# Side-chain changes in a nanobody against ribosomal protein bL21c

The target is large ribosomal subunit protein bL21c.

Target sequence: MLYAIIEADGKQMWIEPGKYYDVNYIPGEPGDYIQFNKVLVLRQENDIYVGKPCIQSIIIKAKILKHLKSKKITVFKIKPKKNSRKKQGHRQKLTRLLIEEFYNQI

Starting nanobody and first reference, numbered sequentially along the chain: QVQLQESGGGLVQAGGSLRLSCTTSGFTRSLSFLSWFRQAPGEEREFVGRINVIDGRTRYADSVKGRFTISRDNAKNTFYLQMNSLKTEDTAVYYCAAYDSNSWEYYWGQGTQVTVSS

A model of the two together, with the target as the first chain:
């Protein structure tokens, strides 16, 4: 059982090695590596490590798999006097990241 | 907090060469990309190229491919933009930038002017 909680993009994220996550756009290309080093919690088997505020020795390596857009979000503009709707589409740019390994920096 | 400082800008004749430097300081361990951008008067800031901190791979805008090269000296916390075969269209303020994956933000230098005369 291996996971970490990181702080990225002003949010806390639960991540596990070998899994992918769709996050806000990162300026890079498929195949590019990125890293995270604000690790708040690390779980390794029976051990849980909690940072104060961060565990300094752990680096998370991730790879950009692709860029995509979120599902279309319909913004409704409804007039009280009519049974009509005005739809506006909005799709946020996302990046799919593969979390590869948690790596201890000695 | 990451800080960046460009140097090496100036006036150069078309066909000439110029090398820009960018020195990085502060908390640099979370940086993923070191990049160059440029902005001509009245235009949007435009990507020039970047180097990936983790694997050293580079990418360039099509307008500068084959003419510009990015390199890095980790011992000096400095990365460079070598500009060859300069054209008047390359005239701009050049900015170095560093992308921090923890904050999802670019950090920017103050810019250095490059002017290419005909």
């Amino acid at each position: 059982m291996l996971y970490a909680i990181i702080e990225a993009d002003g949010k806390q994220m639960w991540i596990e090695p070998g899994k992918y996550y769709d996050v806000n756009y990162i300026p890079g290309e498929p195949g590019d590596y990125i890293q995270f080093n604000k690790v708040l919690v690390l779980r390794q088997e029976n051990d849980i490590y909690v940072g104060k505020p961060c565990i300094q020795s752990i680096i998370i390596k991730a790879k950009i798999l692709k860029h995509l857009k979120s599902k279309k979000i319909t913004v409704f503009k409804i007039k009280p006097k009519k049974n009509s709707r005005k739809k506006q589409g909005h799709r946020q740019k996302l990046t799919r990241l593969l979390i590869e390994e948690f790596y201890n920096q000695i | 907090q990451v800080q960046l400082q460009e140097s090496g800008g100036g006036l150069v004749q078309a066909g000439g060469s110029l090398r820009l430097s960018c020195t990085t300081s502060g908390f640099t361990r979370s940086l993923s990309f070191l990049s160059w951008f440029r902005q001509a008067p009245g235009e949007e800031r435009e990507f020039v190229g970047r180097i990936n901190v983790i694997d050293g791979r580079t990418r360039y805008a099509d307008s500068v491919k084959g003419r510009f090269t990015i390199s890095r000296d980790n011992a000096k916390n400095t990365f460079y933009l070598q500009m060859n075969s300069l054209k008047t269209e390359d005239t701009a303020v050049y900015y170095c930038a560093a992308y921090d994956s923890n904050s999802w933000e670019y950090y920017w230098g103050q810019g250095t002017q490059v002017t290419v005369s005909s």

All structures and all shifts in binding described here come from prediction, not measurement.

Trial 1. Arg59→Lys alters a binder CDR2 residue that forms a salt bridge with target Glu29. Given this change, the variant is expected to bind about as well as the reference. Lysine keeps the bridge, which suggests that either positive side chain serves. The change is not kept.

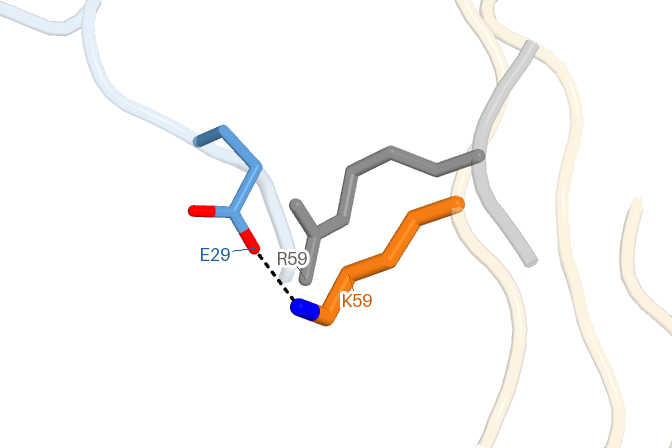
Arg59→Lys beside target Glu29, with the old side chain gray, the new one orange and the target blue. In every panel, a dashed line is a polar contact in that particular model; the text goes by what most predictions agree on, which may be fewer bonds.

Trial 2. Arg29→Thr + Ser32→Val alters CDR1, where Arg29 hydrogen-bonds to target Gln35 and Gln56, and Ser32 touches target Ile34 and bonds to the Gln35 backbone. Put simply, the predicted grip on the target stays much as before. Thr29 keeps the Gln35 bond and adds one to target Asn37, while Val32, lacking a hydroxyl, keeps only the Ile34 contact. Gains and losses may cancel, and the reference stands.

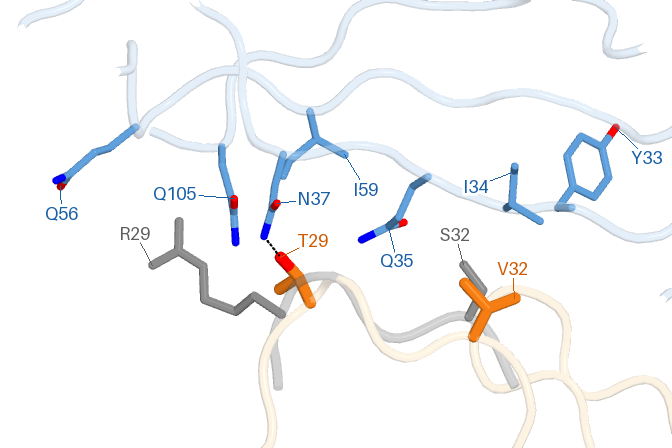
Arg29→Thr + Ser32→Val near target Ile34, Gln35, Asn37 and Gln56.

Trial 3. Arg29→Asn + Asn52→Lys replaces the same arginine and a CDR2 asparagine that hydrogen-bonds to the backbone of target Tyr33. In this model, the pair appears to leave the binder far worse at binding, and it is dropped. The variant cannot be placed reliably on the target. A long, charged lysine may fit poorly against that strand, but neither change is tested alone.

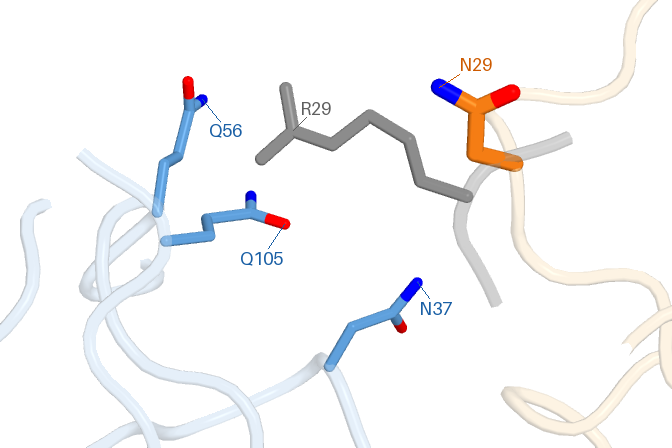
Arg29→Asn with target Asn37, Gln56 and Gln105.

Trial 4. Leu31→Ile changes a CDR1 residue whose backbone hydrogen-bonds to target Gln35. The predicted call is little effect on binding. Ile31 makes no lasting contact, and binder Arg29 also loses its bond to Gln35, so these backbone bonds seem to contribute little. The reference keeps leucine.

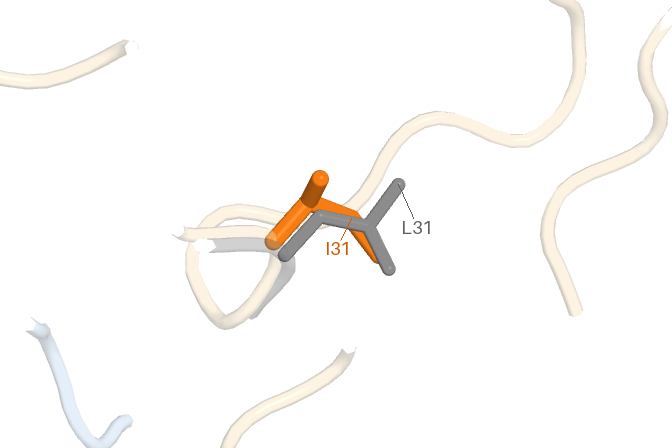
Leu31→Ile, with no target residue near enough to be drawn.

Trial 5. Ser30→Asn + Tyr99→Lys changes a CDR1 serine that grazes target Gln35 and Asn37, and a CDR3 tyrosine resting on target Ile26 and Pro27. The binder bearing both is predicted to underperform the reference by a wide margin and is set aside. No dependable binding arrangement emerges. Putting a charge against a nonpolar patch is a plausible cause, though Asn30 may contribute.

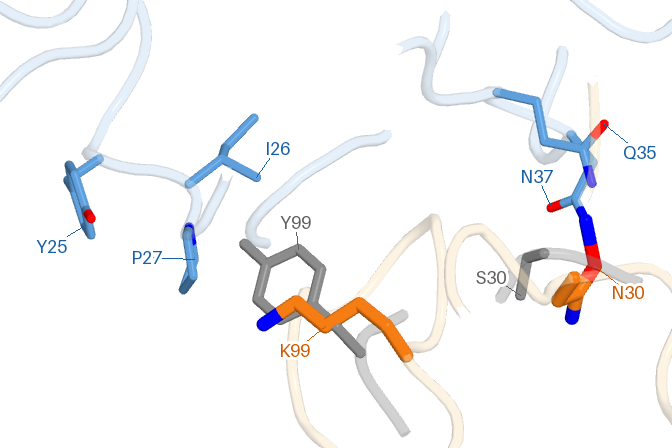
Ser30→Asn + Tyr99→Lys with target Ile26, Pro27, Gln35 and Asn37.

Trial 6. Ile54→Glu + Asn102→Trp alters two binder loops. Ile54 in CDR2 lies against target Tyr33, Ile34 and Gln35, while Asn102 in CDR3 hydrogen-bonds to target Asp9 and Asn37 and touches Lys38. For this variant, we expect binding far weaker than the reference's, and neither change is kept. Its contacts are uncertain. Burying a charge at 54 or crowding the polar site at 102 could each be costly.

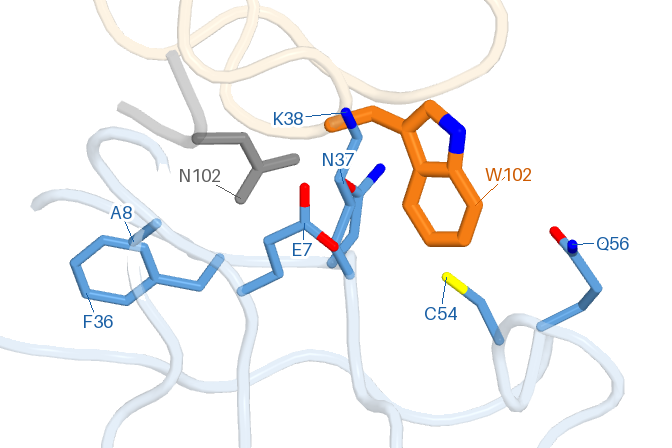
Asn102→Trp laid onto the reference's pose, near target Phe36, Asn37 and Lys38.

Trial 7. Asn52→Trp changes only the binder residue that bonds to the backbone of target Tyr33. Given this change, the variant is expected to fall short of the reference in binding, so asparagine stays. The model settles on no clear complex. Like lysine, tryptophan may simply be too large for a position so close to the target's main chain.

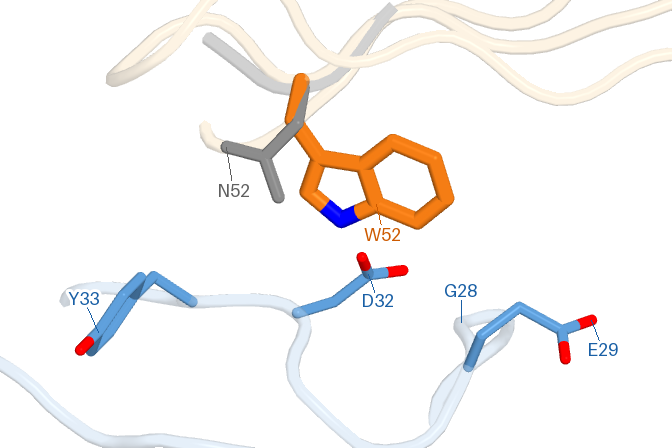
Asn52→Trp laid onto the reference's pose, near target Gly28, Glu29, Asp32 and Tyr33.

Trial 8. Ile54→Tyr puts an aromatic ring where the binder's isoleucine meets target Tyr33, Ile34 and Gln35. Put simply, the binder is predicted to stick less tightly, and the change is dropped. Tyr54 touches the same residues, but binder Leu31 and Ser32 lose their bonds to Gln35. The larger ring may shift the binder at a cost that new salt bridges elsewhere do not repay.

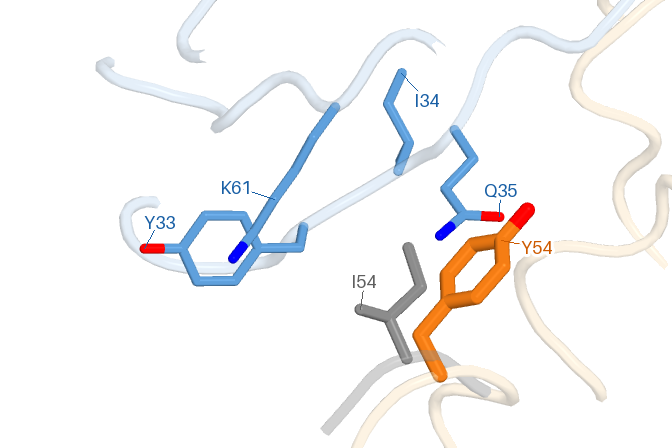
Ile54→Tyr with target Tyr33, Ile34, Gln35 and Lys61.

Trial 9. Ser32→Leu + Ile54→Gln changes two binder residues that both contact target Ile34 and Gln35. In this model, the pair appears to leave the binder worse at binding, and the reference stands. The new contacts cannot be assigned with confidence. Leucine adds bulk and removes a hydroxyl, while glutamine makes a nonpolar contact polar, and either could disturb the fit along this strand.

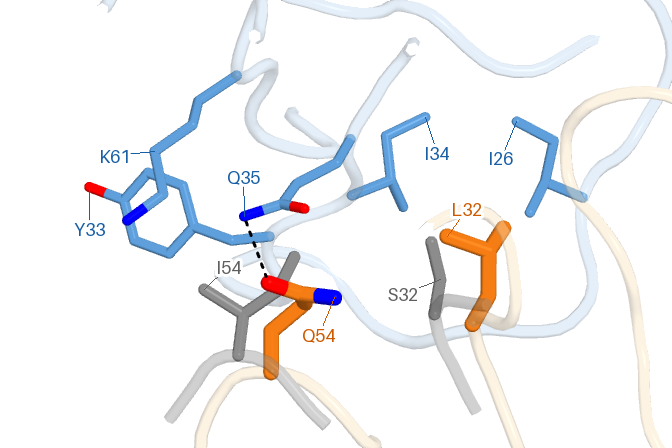
Ser32→Leu + Ile54→Gln with target Ile26, Tyr33, Ile34 and Gln35.

Trial 10. Asp55→Ser + Ser103→Tyr replaces a CDR2 aspartate that brushes target Tyr33 and a CDR3 serine with no consistent partner. The predicted call is enhanced binding, and the variant becomes the reference. Binder Tyr103 lies against target Lys38, and binder Arg57 takes over from Arg50 in bridging to target Asp32. The added packing may help, as may removing a negative charge near Asp32, but the trial does not separate them.

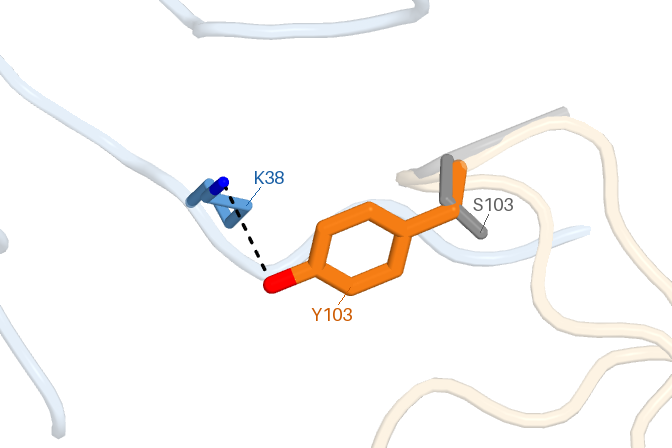
Ser103→Tyr beside target Lys38.

Trial 11. Asn102→Val removes the amide from a binder residue that now hydrogen-bonds to target Asp9, Asn37 and Lys38. The binder bearing valine is predicted to underperform the reference, so asparagine stays. Val102 keeps the main-chain bond to Asp9 and still touches Lys38, but the bonds to Asn37 and Lys38 disappear. This loop site probably favors a compact polar side chain.

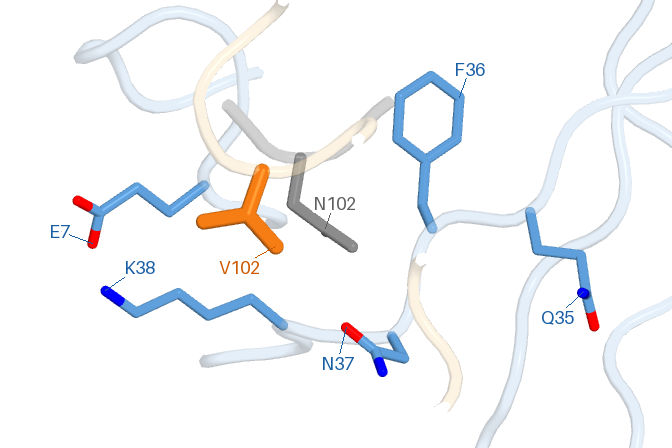
Asn102→Val with target Glu7, Phe36, Asn37 and Lys38.

Trial 12. Tyr99→Trp enlarges the binder ring that rests on target Ile26 and Pro27. For this variant, we expect binding stronger than the reference's, and the change is carried forward. Trp99 meets the same residues, while hydrogen bonds elsewhere are both gained and lost. The broader indole probably covers this nonpolar patch more fully.

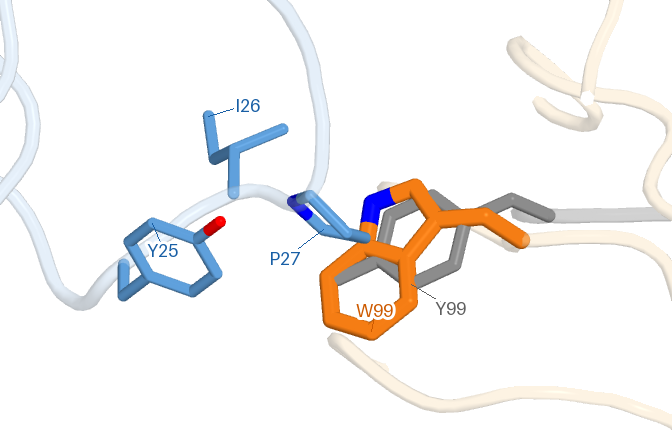
Tyr99→Trp with target Tyr25, Ile26 and Pro27.

Trial 13. Arg50→Tyr + Arg59→Tyr replaces two CDR2 arginines that now both form salt bridges with target Glu29, with Arg50 also contacting target Pro27 and Gly28. Given these changes, the variant is expected to surpass the reference in binding, and it takes its place. Tyr50 sits against target Gly28 and Asp32 and hydrogen-bonds to Asp32 and the Glu29 backbone, while Tyr59 lies along Glu29. Ring packing with hydrogen bonding may suit this acidic stretch better than clustered positive charges.

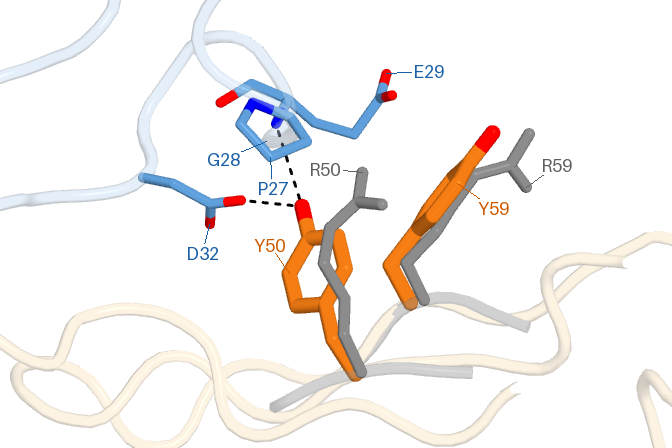
Arg50→Tyr + Arg59→Tyr with target Pro27, Gly28, Glu29 and Asp32.

Trial 14. Arg29→Ser + Trp104→Asn shrinks two binder residues. Arg29 now reaches target Ile59, Tyr103 and Gln105. Trp104 in CDR3 nestles among target Ala8, Asp9, Val23, Asn24, Ile26 and Phe36, bonding to the Asn24 and Tyr25 backbones. Put simply, the binder is predicted to stick about as before, and the reference stands. Ser29 hydrogen-bonds to target Asn37, and Asn104 to target Asp9 and Tyr25. These bonds may compensate, but the contacts do not fully explain why losing so much packing costs so little.

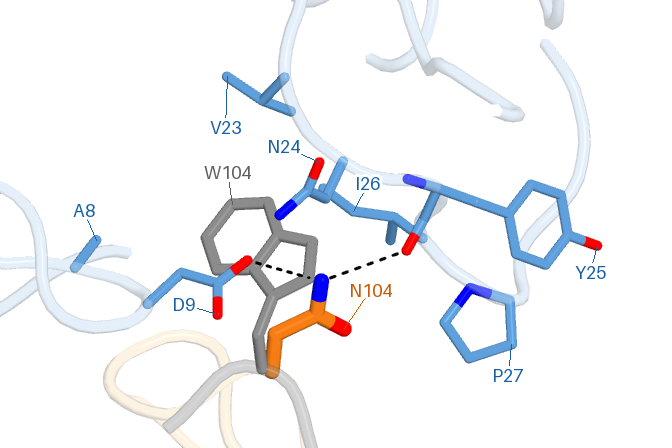
Trp104→Asn with target Ala8, Asp9, Val23, Asn24, Tyr25 and Ile26.

Trial 15. Phe33→Arg replaces a CDR1 ring seated among target Ile26, Pro27, Gly28, Asp32 and Ile34. In this model, the change appears to leave the binder far worse at binding, and it is dropped. Arg33 contacts only Pro27, hydrogen-bonding to its backbone. A flexible, charged side chain probably cannot fill this largely nonpolar site as the ring does.

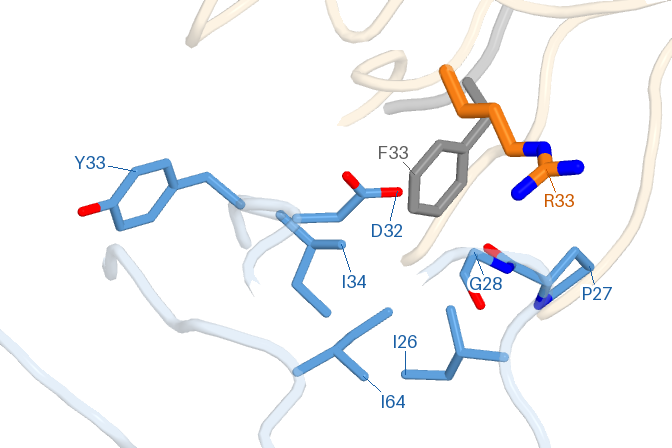
Phe33→Arg with target Ile26, Pro27, Gly28, Asp32 and Ile34.

Trial 16. Ser30→Trp + Tyr59→Arg changes the binder serine that skims target Gln35 and Asn37, and the tyrosine lying along target Glu29. The predicted call is reduced binding, so neither is kept. Trp30 leans on Asn37 and Arg59 regains its salt bridge, so the new contacts alone do not explain the decline. Bulk at 30 or loss of the ring at 59 may be responsible.

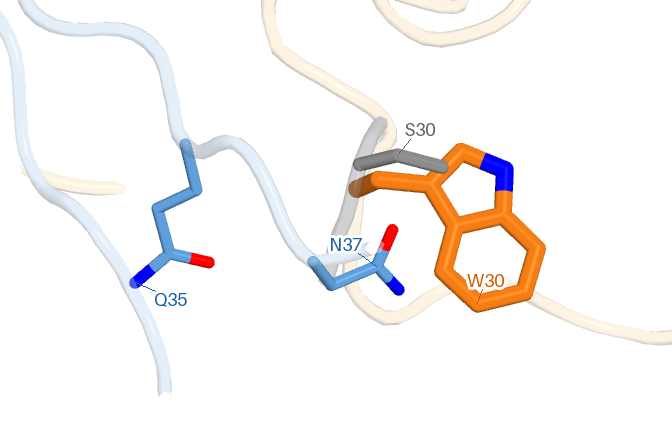
Ser30→Trp with target Gln35 and Asn37.

Trial 17. Tyr50→Leu + Arg57→Ser replaces two CDR2 partners of target Asp32, which also bond to the target backbone at Glu29 and Pro30, respectively. The binder bearing both changes is predicted to underperform the reference greatly and is set aside. Leu50 only grazes target Pro27 and Asp32, and Ser57 has no stable partner. Losing the hydrogen bonds and salt bridge together is the likely cause.

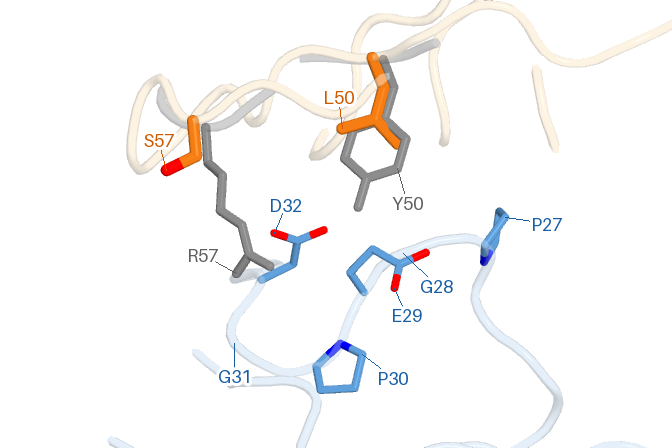
Tyr50→Leu + Arg57→Ser with the target stretch from Pro27 to Asp32.

The best design is that of trial 13, which carries Arg50→Tyr + Asp55→Ser + Arg59→Tyr + Tyr99→Trp + Ser103→Tyr. It is predicted to bind far better than the start, and its interface is modelled with confidence.

Final sequence: QVQLQESGGGLVQAGGSLRLSCTTSGFTRSLSFLSWFRQAPGEEREFVGYINVISGRTYYADSVKGRFTISRDNAKNTFYLQMNSLKTEDTAVYYCAAWDSNYWEYYWGQGTQVTVSS

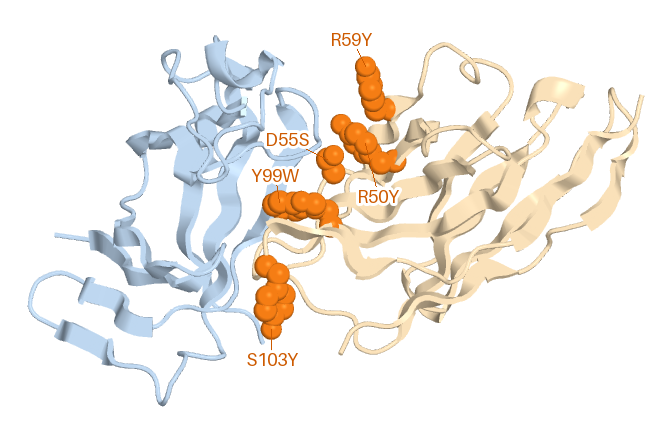
The final complex, with the target pale blue, the binder pale orange and the side chains that differ from the start as orange spheres.

The predictions favor a binder that lays aromatic rings over the target from Ile26 to Ile34. The clearest evidence is for binder Phe33 and Trp99, each tested by a single change. Around target Glu29 and Asp32, the favored set is binder Tyr50, Tyr59 and Arg57 with a neutral residue at 55, although this rests on paired changes, as does the case for binder Tyr103. Compact polar asparagines suit binder positions 52 and 102, and nonpolar isoleucine suits 54.

The predictions disfavor arginine at binder position 33, large rings at 52 or 54, loss of the amide at 102 and, less certainly, a charge at 99. Binder positions 29 and 31 tolerate some substitution, and even Trp104 can give way to asparagine when paired with Ser29, so an extensive contact is not always essential to predicted binding.